# Side-chain substitutions in a nanobody directed at DNA gyrase subunit A

The target is DNA gyrase subunit A from Micrococcaceae, and the sequence used may represent a single domain of it. The site is a largely helical surface on which hydrophobic side chains lie among charged and polar ones. The binder is a 121-residue nanobody (VHH) with three variable loops, CDR1 to CDR3.

Target sequence: MHESELQTKQEMMILEALVQAIDRREEVFDAIGSSENLDEANLRVSQLLGVGENCGRAVLDMQARRFTRDQRQILALHLEELRSKLSRAQ

Starting nanobody: QVQLQESGGGLVQAGGSLRLSCTYSGQTFDIFALGWFRQAPGKERETVATIYSYGGSTQYADAVKGRFTISRDNAKDTVYLEMNSLKPEDTAVYYCASRLIGGSPDYYDNWGQGTQVTVSS

A model of the two together, with the target as the first chain:
Amino acid sequence: MHESELQTKQEMMILEALVQAIDRREEVFDAIGSSENLDEANLRVSQLLGVGENCGRAVLDMQARRFTRDQRQILALHLEELRSKLSRAQ
Amino acid sequence: QVQLQESGGGLVQAGGSLRLSCTYSGQTFDIFALGWFRQAPGKERETVATIYSYGGSTQYADAVKGRFTISRDNAKDTVYLEMNSLKPEDTAVYYCASRLIGGSPDYYDNWGQGTQVTVSS
């Protein structure tokens, strides 16, 4: 059983959103802190990062301990592996 | 390391329903994805459904879309597969598996023992 290309693209979108959110953490937390509720926060974060609402939800679900530099690197390496996988699929 | 244990398999008539459960423990913070897989006799193991730790997004095999639902209860460290409108071709051993952040995209790190689902016509 192998992961489909669609599944790989979805995982890449999640990881791209998480890495971008860590890099823009001050903007992300400002957007969250100025929101009245989670639905508004999801919209604001999604718009800020230019991602879909599922990816905005992924950012809101991220635990704060993912924001250290080594944790960012783990996510970034995972993302690069998925990019390589898609390149090889052609 | 993540330990996984499936339950809820059994014999069911076509058109019936079952809910599979999978409890997980250990290195749960690092889980990126949980999945249900199945393997029928003489066939390759195939992905059935995936749920991600971030955002709760899901993916389904085409053969099960609209009939199966994957869900996760973080308070119980359990992932479920709700199977409705079961068909004889759904007969297989069903496995729960986890994949950690940073792992190979094609390789789930830890697997349960499997639970048999048999759908009779």

All structures and binding outcomes described here are computed, and none is measured. Residues are numbered sequentially along each chain, not by an antibody scheme. Each candidate is made from, and compared with, the current lead, which is initially the starting nanobody.

## Charged residues of CDR3

The first candidate is R99T+Y108L. Binder Arg99 forms a salt bridge with target Glu11, while binder Tyr108 only grazes target Gln7. The candidate scores about level with the current lead and is not retained. Neither Thr99 nor Leu108 holds a steady contact, and binder Asp62 comes near the like-charged target Glu3. The salt bridge appears dispensable, at least in this combination.

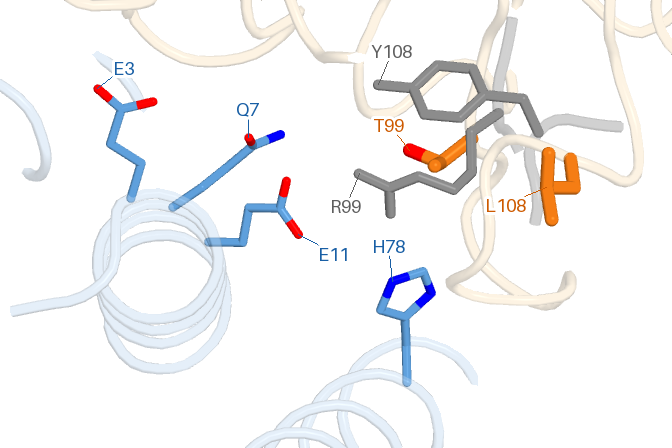
R99T+Y108L is shown with target Glu3, Gln7, Glu11 and His78, with old side chains in gray, new ones in orange and target residues in blue. Only one of the repeated predictions is pictured each time, with dashes for its possible hydrogen bonds; the text follows the consensus of the predictions, so the two can differ.

D106S replaces a binder aspartate that lies against target Lys85 and forms a salt bridge with it, but also sits close to the negative target Glu3. This variant is a poorer predicted binder. Ser106 makes no lasting contact, and binder Ile101 loses target Ile74. The attraction to Lys85 probably outweighs any repulsion from Glu3.

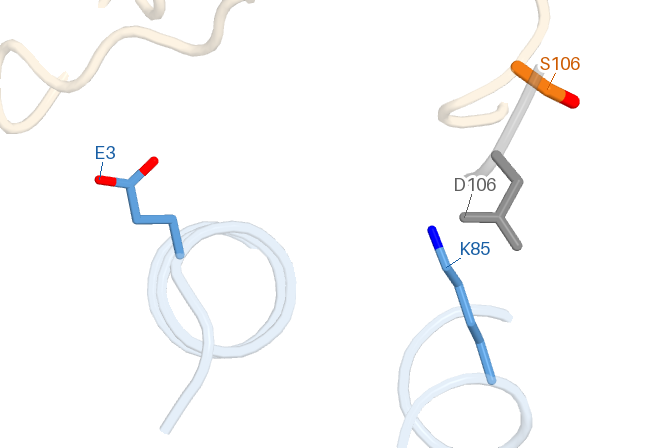
D106S is shown with target Glu3 and Lys85.

## Aromatic residues of CDR1 and CDR2

F29G removes a CDR1 ring that rests against target Gln63, Arg65 and Arg66, at a position whose backbone hydrogen-bonds to Arg66. The calculation disfavors it. Gly29 merely brushes Gln63. Binder Asp30 gains a salt bridge to target Arg65, and binder Gly103 a backbone hydrogen bond to target His78, but these apparently cannot make up for the lost side chain and a more flexible loop.

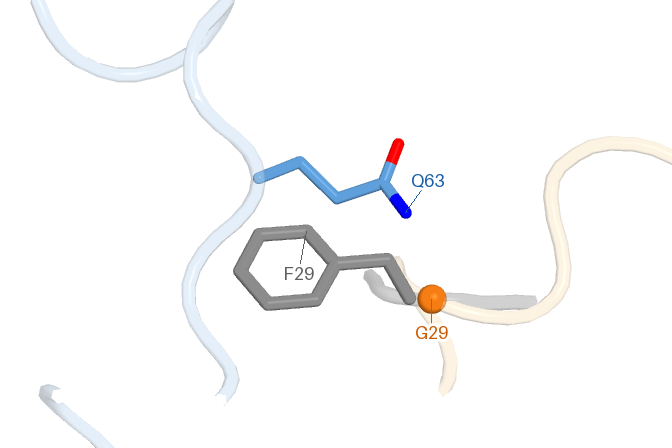
F29G is shown near target Gln63, with the old binder superposed on the new pose.

Y52D alters a CDR2 tyrosine that hydrogen-bonds to target Glu11 and lies against both Glu11 and Ile14. The candidate scores below the current lead. The nanobody adopts a different pose, in which Asp52 has no stable partner. A short carboxylate is probably ill suited to covering isoleucine or approaching glutamate.

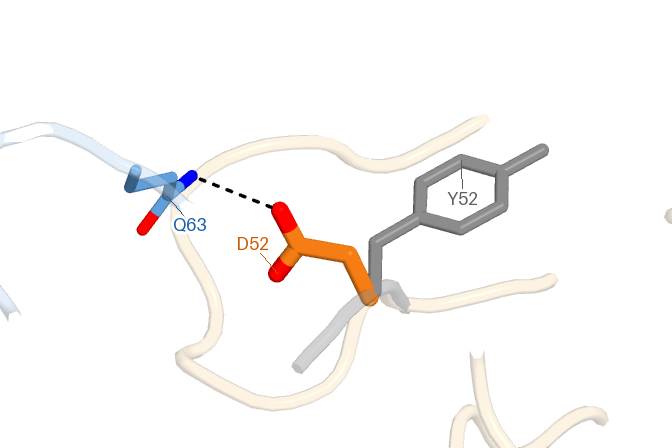
Y52D is shown with target Gln63, with the old binder superposed on the new pose.

Y52E exchanges the same tyrosine, with its contacts to target Glu11 and Ile14, for a longer acid. It is far inferior by the score, and no reliable binding pose emerges. Both acidic variants suggest that this position needs a neutral side chain able to cover Ile14 and donate a hydrogen bond to Glu11.

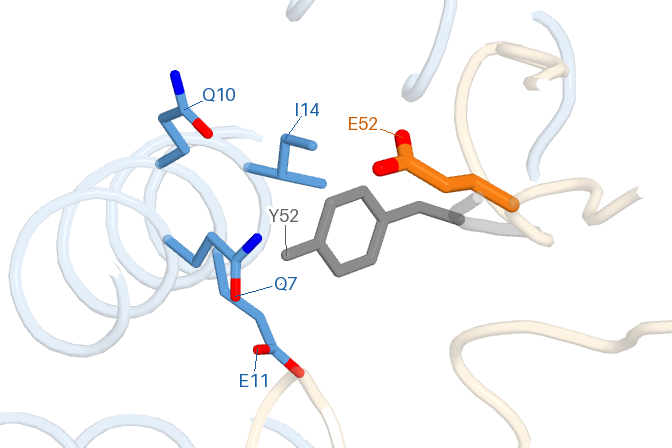
Y52E is shown with target Gln7, Gln10, Glu11 and Ile14.

## The flanks of CDR2 and CDR3

S57F+L100D changes two lightly engaged binder residues: Ser57 skims target Gln10 and Asn54, and Leu100 skims target His78. The pair is favored by the calculation and becomes the current lead. Phe57 spreads across target Gln10, Met13, Ile14, Asn54 and Cys55, whereas Asp100 has no persistent contact. Binder Asp62 again approaches target Glu3. Burial of nonpolar surface under the new ring is a plausible explanation, although neither substitution is tested alone.

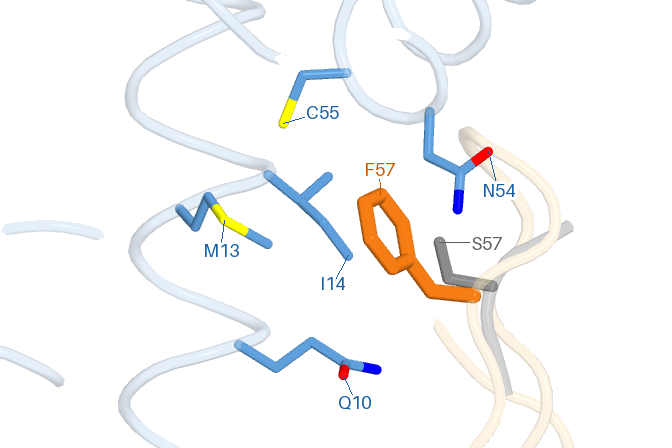
S57F is shown with target Gln10, Met13, Ile14, Asn54 and Cys55.

P105G replaces a CDR3 proline that, in the current lead, touches target Leu82. The result is a better predicted binder, and the substitution is carried forward. Gly105 has no steady contact, so the contacts do not explain the gain. Freeing the backbone from the proline ring may let the loop settle more comfortably.

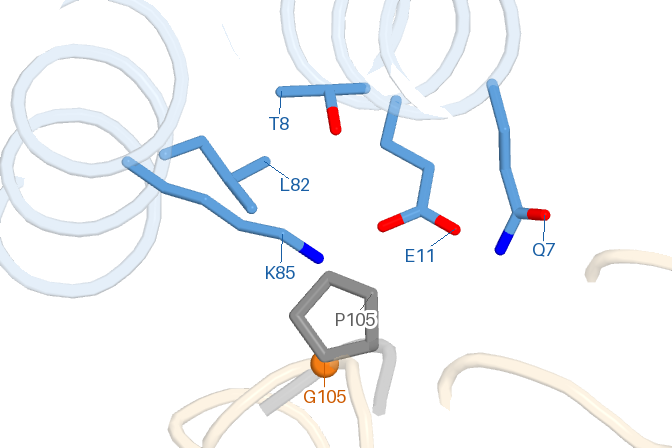
P105G is shown with target Gln7, Thr8, Glu11, Leu82 and Lys85.

## The surface around target Ile14, Asp61 and His78

F32A+Y52W shrinks one binder aromatic and enlarges another. Phe32 covers target Glu11, Ile14, Leu15 and His78, and Tyr52 contacts Glu11 and Ile14 while hydrogen-bonding to the former. The candidate scores far below the current lead, and its placement on the target is uncertain. Alanine may leave a cavity and tryptophan may crowd its neighbors, but the two effects cannot be separated.

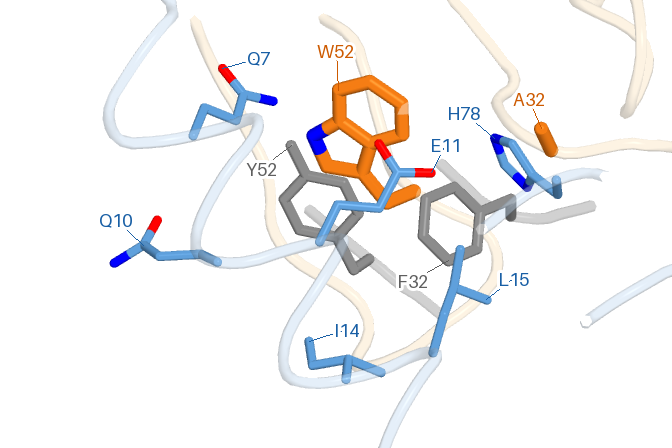
F32A+Y52W is shown with target Gln7, Gln10, Glu11, Ile14, Leu15 and His78.

G55S adds a small side chain to a CDR2 glycine whose backbone hydrogen-bonds to target Asp61. The calculation strongly disfavors the change. Ser55 touches target Gln10 instead, and neighboring binder residues lose hydrophobic contacts: Tyr52 with Ile14, Tyr54 with Met62 and Phe57 with Met13. Binder Ile101 and Gly103 gain backbone hydrogen bonds to target His78. The losses suggest that CDR2 needs the small size or backbone freedom of glycine to seat properly.

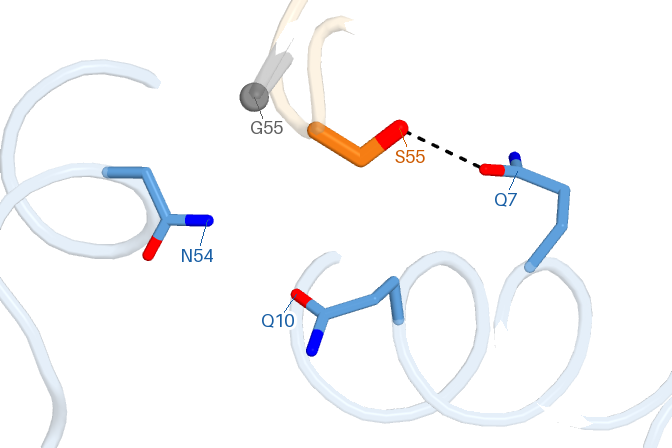
G55S is shown with target Gln7, Gln10 and Asn54, with the old binder superposed on the new pose.

G102L places a bulky group on a CDR3 glycine that makes a backbone hydrogen bond to target His78. This candidate is inferior by the score. Leu102 reaches target Ile74, the bond to His78 passes to binder Ile101, and binder Tyr54 gains contact with target Ile14. However, binder Asp30 loses its salt bridge to target Arg66. The added bulk may shift the nanobody enough to cost more than it contributes.

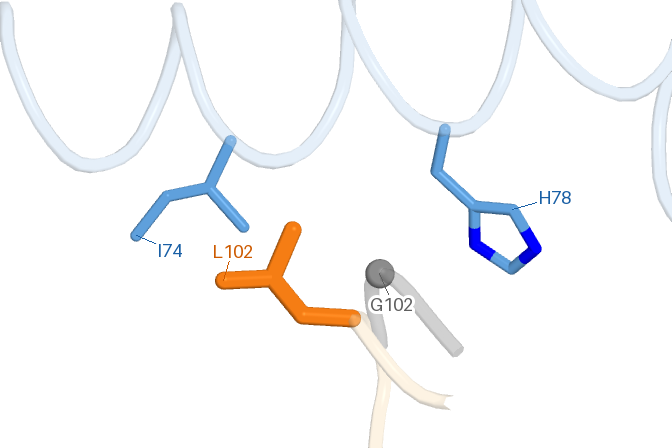
G102L is shown with target Ile74 and His78.

## The region from target Asp61 to Arg66

F29K puts a lysine in place of the binder ring that lies along target Gln63, Arg65 and Arg66, where the backbone also bonds to Arg66. It scores above the current lead and takes its place. Lys29 keeps the Arg65 contact and makes backbone hydrogen bonds to both Gln63 and Arg66. Elsewhere in the binder, Tyr54 gains a hydrogen bond to target Gln63, Gln59 a contact with target Gln10, and Ile101 a contact with target Arg66.

Charge alone would argue against lysine beside two arginines. Its long, flexible chain may preserve the contact that glycine cannot supply, while letting the backbone fit better than phenylalanine does.

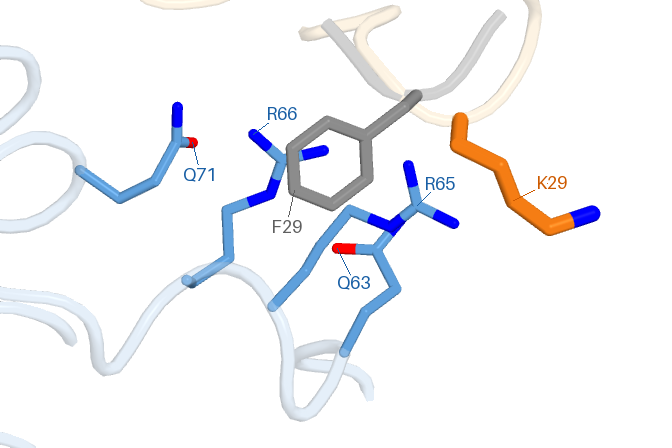
F29K is shown with target Gln63, Arg65, Arg66 and Gln71.

G55D introduces an acid at the binder glycine whose backbone bonds to target Asp61. It is a much poorer predicted binder, for which no dependable pose is found. As with serine, the side chain probably disturbs a tight fit, and repulsion from Asp61 may add to the cost.

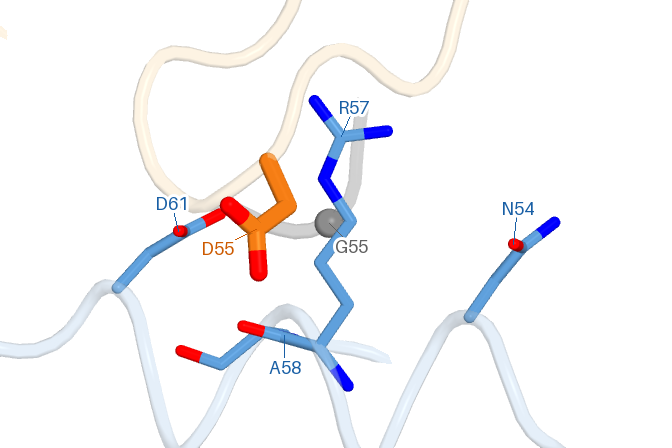
G55D is shown with target Asn54, Arg57, Ala58 and Asp61, with the variant superposed on the earlier design's pose.

Y54N+D106I alters both CDR2 and CDR3. Binder Tyr54 lies against target Leu18, Ala58, Asp61 and Met62 and hydrogen-bonds to Gln63, while binder Asp106 pairs with target Lys85. The combination is heavily disfavored by the calculation, which cannot settle on a pose. Asparagine is probably too small and polar for the tyrosine's pocket, and isoleucine cannot form the salt bridge. Either loss could contribute.

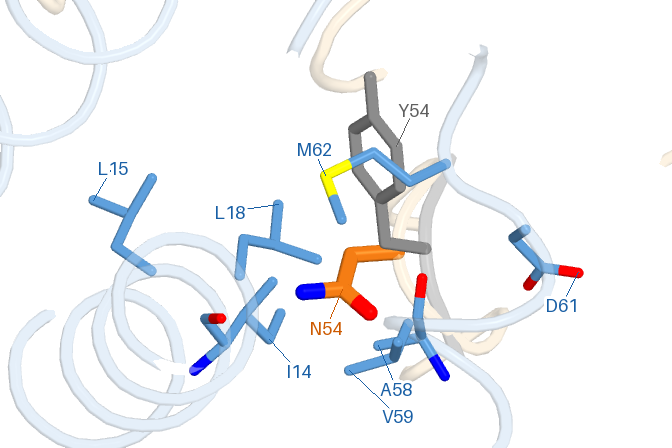
Y54N is shown with target Leu18, Ala58, Asp61 and Met62, with the variant superposed on the earlier design's pose.

## Ring contacts and their neighbors across the three loops

In F32L+Y108T, the binder gives up the ring covering target Glu11, Ile14, Leu15 and His78, along with a tyrosine that has no steady contact. The score places this candidate far below the current lead. Leu32 retains only Glu11, and Thr108 remains unengaged. Binder Lys29 loses target Arg65, and binder Tyr52 and Tyr54 lose their hydrogen bonds to target Glu11 and Gln63. New contacts appear from binder Asp30 to target Arg65, Tyr52 to Gln10 and Tyr54 to Ile14. Leucine may fill the space too poorly to hold the neighboring residues in place, though an effect of Y108T is not excluded.

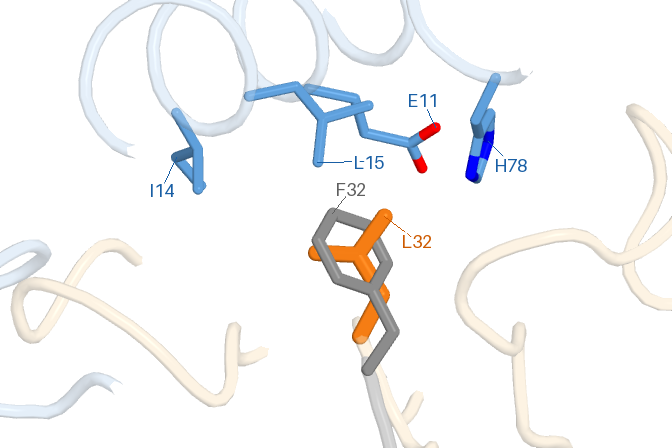
F32L is shown with target Glu11, Ile14, Leu15 and His78.

D30S+F57K replaces the binder aspartate paired with target Arg66 and the ring spanning target Gln10, Met13, Ile14, Asn54 and Cys55. By the score it is greatly inferior, and the modelled complex has no trustworthy pose. Losing a salt bridge and setting a charge on a partly hydrophobic patch are both plausible causes.

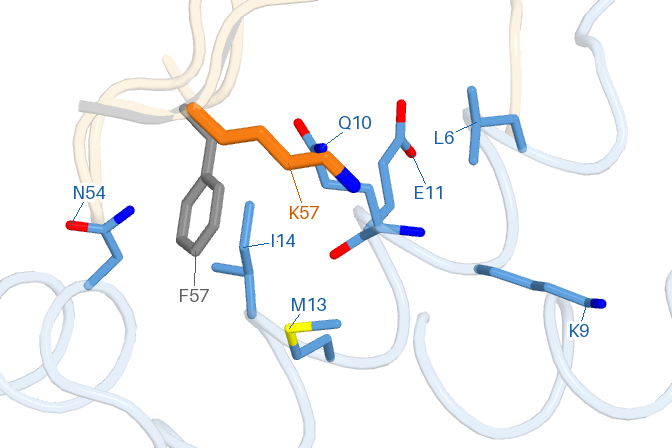
F57K is shown with target Gln10, Met13, Ile14 and Asn54, with the variant superposed on the earlier design's pose.

Y54L+G103Q changes the binder tyrosine that contacts target Leu18, Ala58, Asp61, Met62 and Gln63, together with a glycine whose backbone bonds to target His78. It scores far below the current lead. Gln103 preserves the His78 bond, and Leu54 keeps Leu18, Ala58 and Asp61 but misses Met62 and Gln63. Binder Lys29 loses its Arg65 contact and its bond to Arg66, and binder Gly55 loses its bond to Asp61, although binder Asp30 gains a salt bridge to target Arg65. The reach and hydroxyl of tyrosine may help secure both CDR1 and CDR2, but the glutamine could share responsibility.

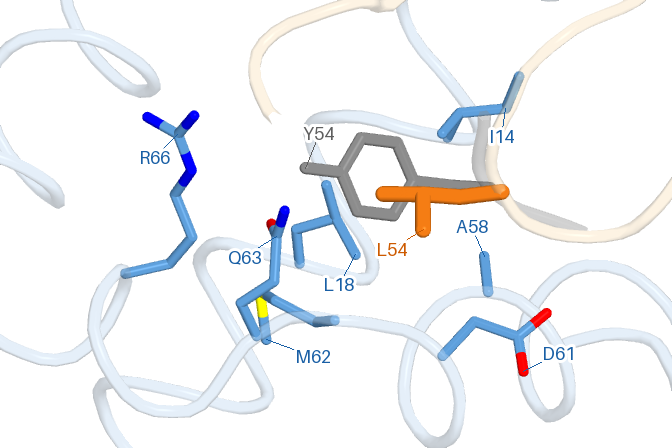
Y54L is shown with target Leu18, Ala58, Asp61, Met62 and Gln63.

## The resulting interface

The best design overall carries F29K+S57F+L100D+P105G. It is a far better predicted binder than the starting nanobody, and its interface is modelled with confidence.

Final nanobody: QVQLQESGGGLVQAGGSLRLSCTYSGQTKDIFALGWFRQAPGKERETVATIYSYGGFTQYADAVKGRFTISRDNAKDTVYLEMNSLKPEDTAVYYCASRDIGGSGDYYDNWGQGTQVTVSS

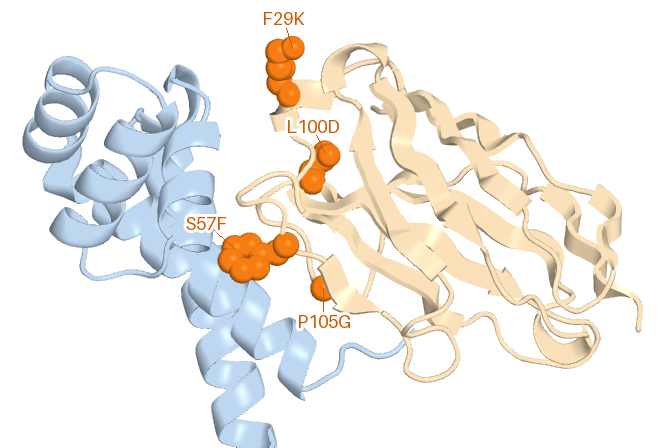
The whole final complex is shown with the target in pale blue, the binder in pale orange and the side chains that differ from the start as orange spheres.

The predictions favor a binder that covers this target's hydrophobic patches with aromatic rings. Binder Phe32, Tyr52 and Phe57 surround target Ile14, while binder Tyr54 covers target Leu18, Ala58 and Met62. The two tyrosines also hydrogen-bond to target Glu11 and Gln63. Only Tyr52 is tested alone, so the case for the other rings rests on paired substitutions.

Around these rings, the calculation prefers glycine at binder positions 55 and 102, and glycine over proline at 105. Position 29 is best served by lysine among the residues tried, with backbone bonds to target Gln63 and Arg66. Aspartate is favored at binder position 106, opposite target Lys85, and less certainly at 30, opposite target Arg66. The salt bridge from binder Arg99 seems less important.

The changes to avoid, according to the predictions, are acids at binder position 52, side chains at 55, bulk at 102, loss of the side chain at 29 and probably any smaller or charged replacement for these rings.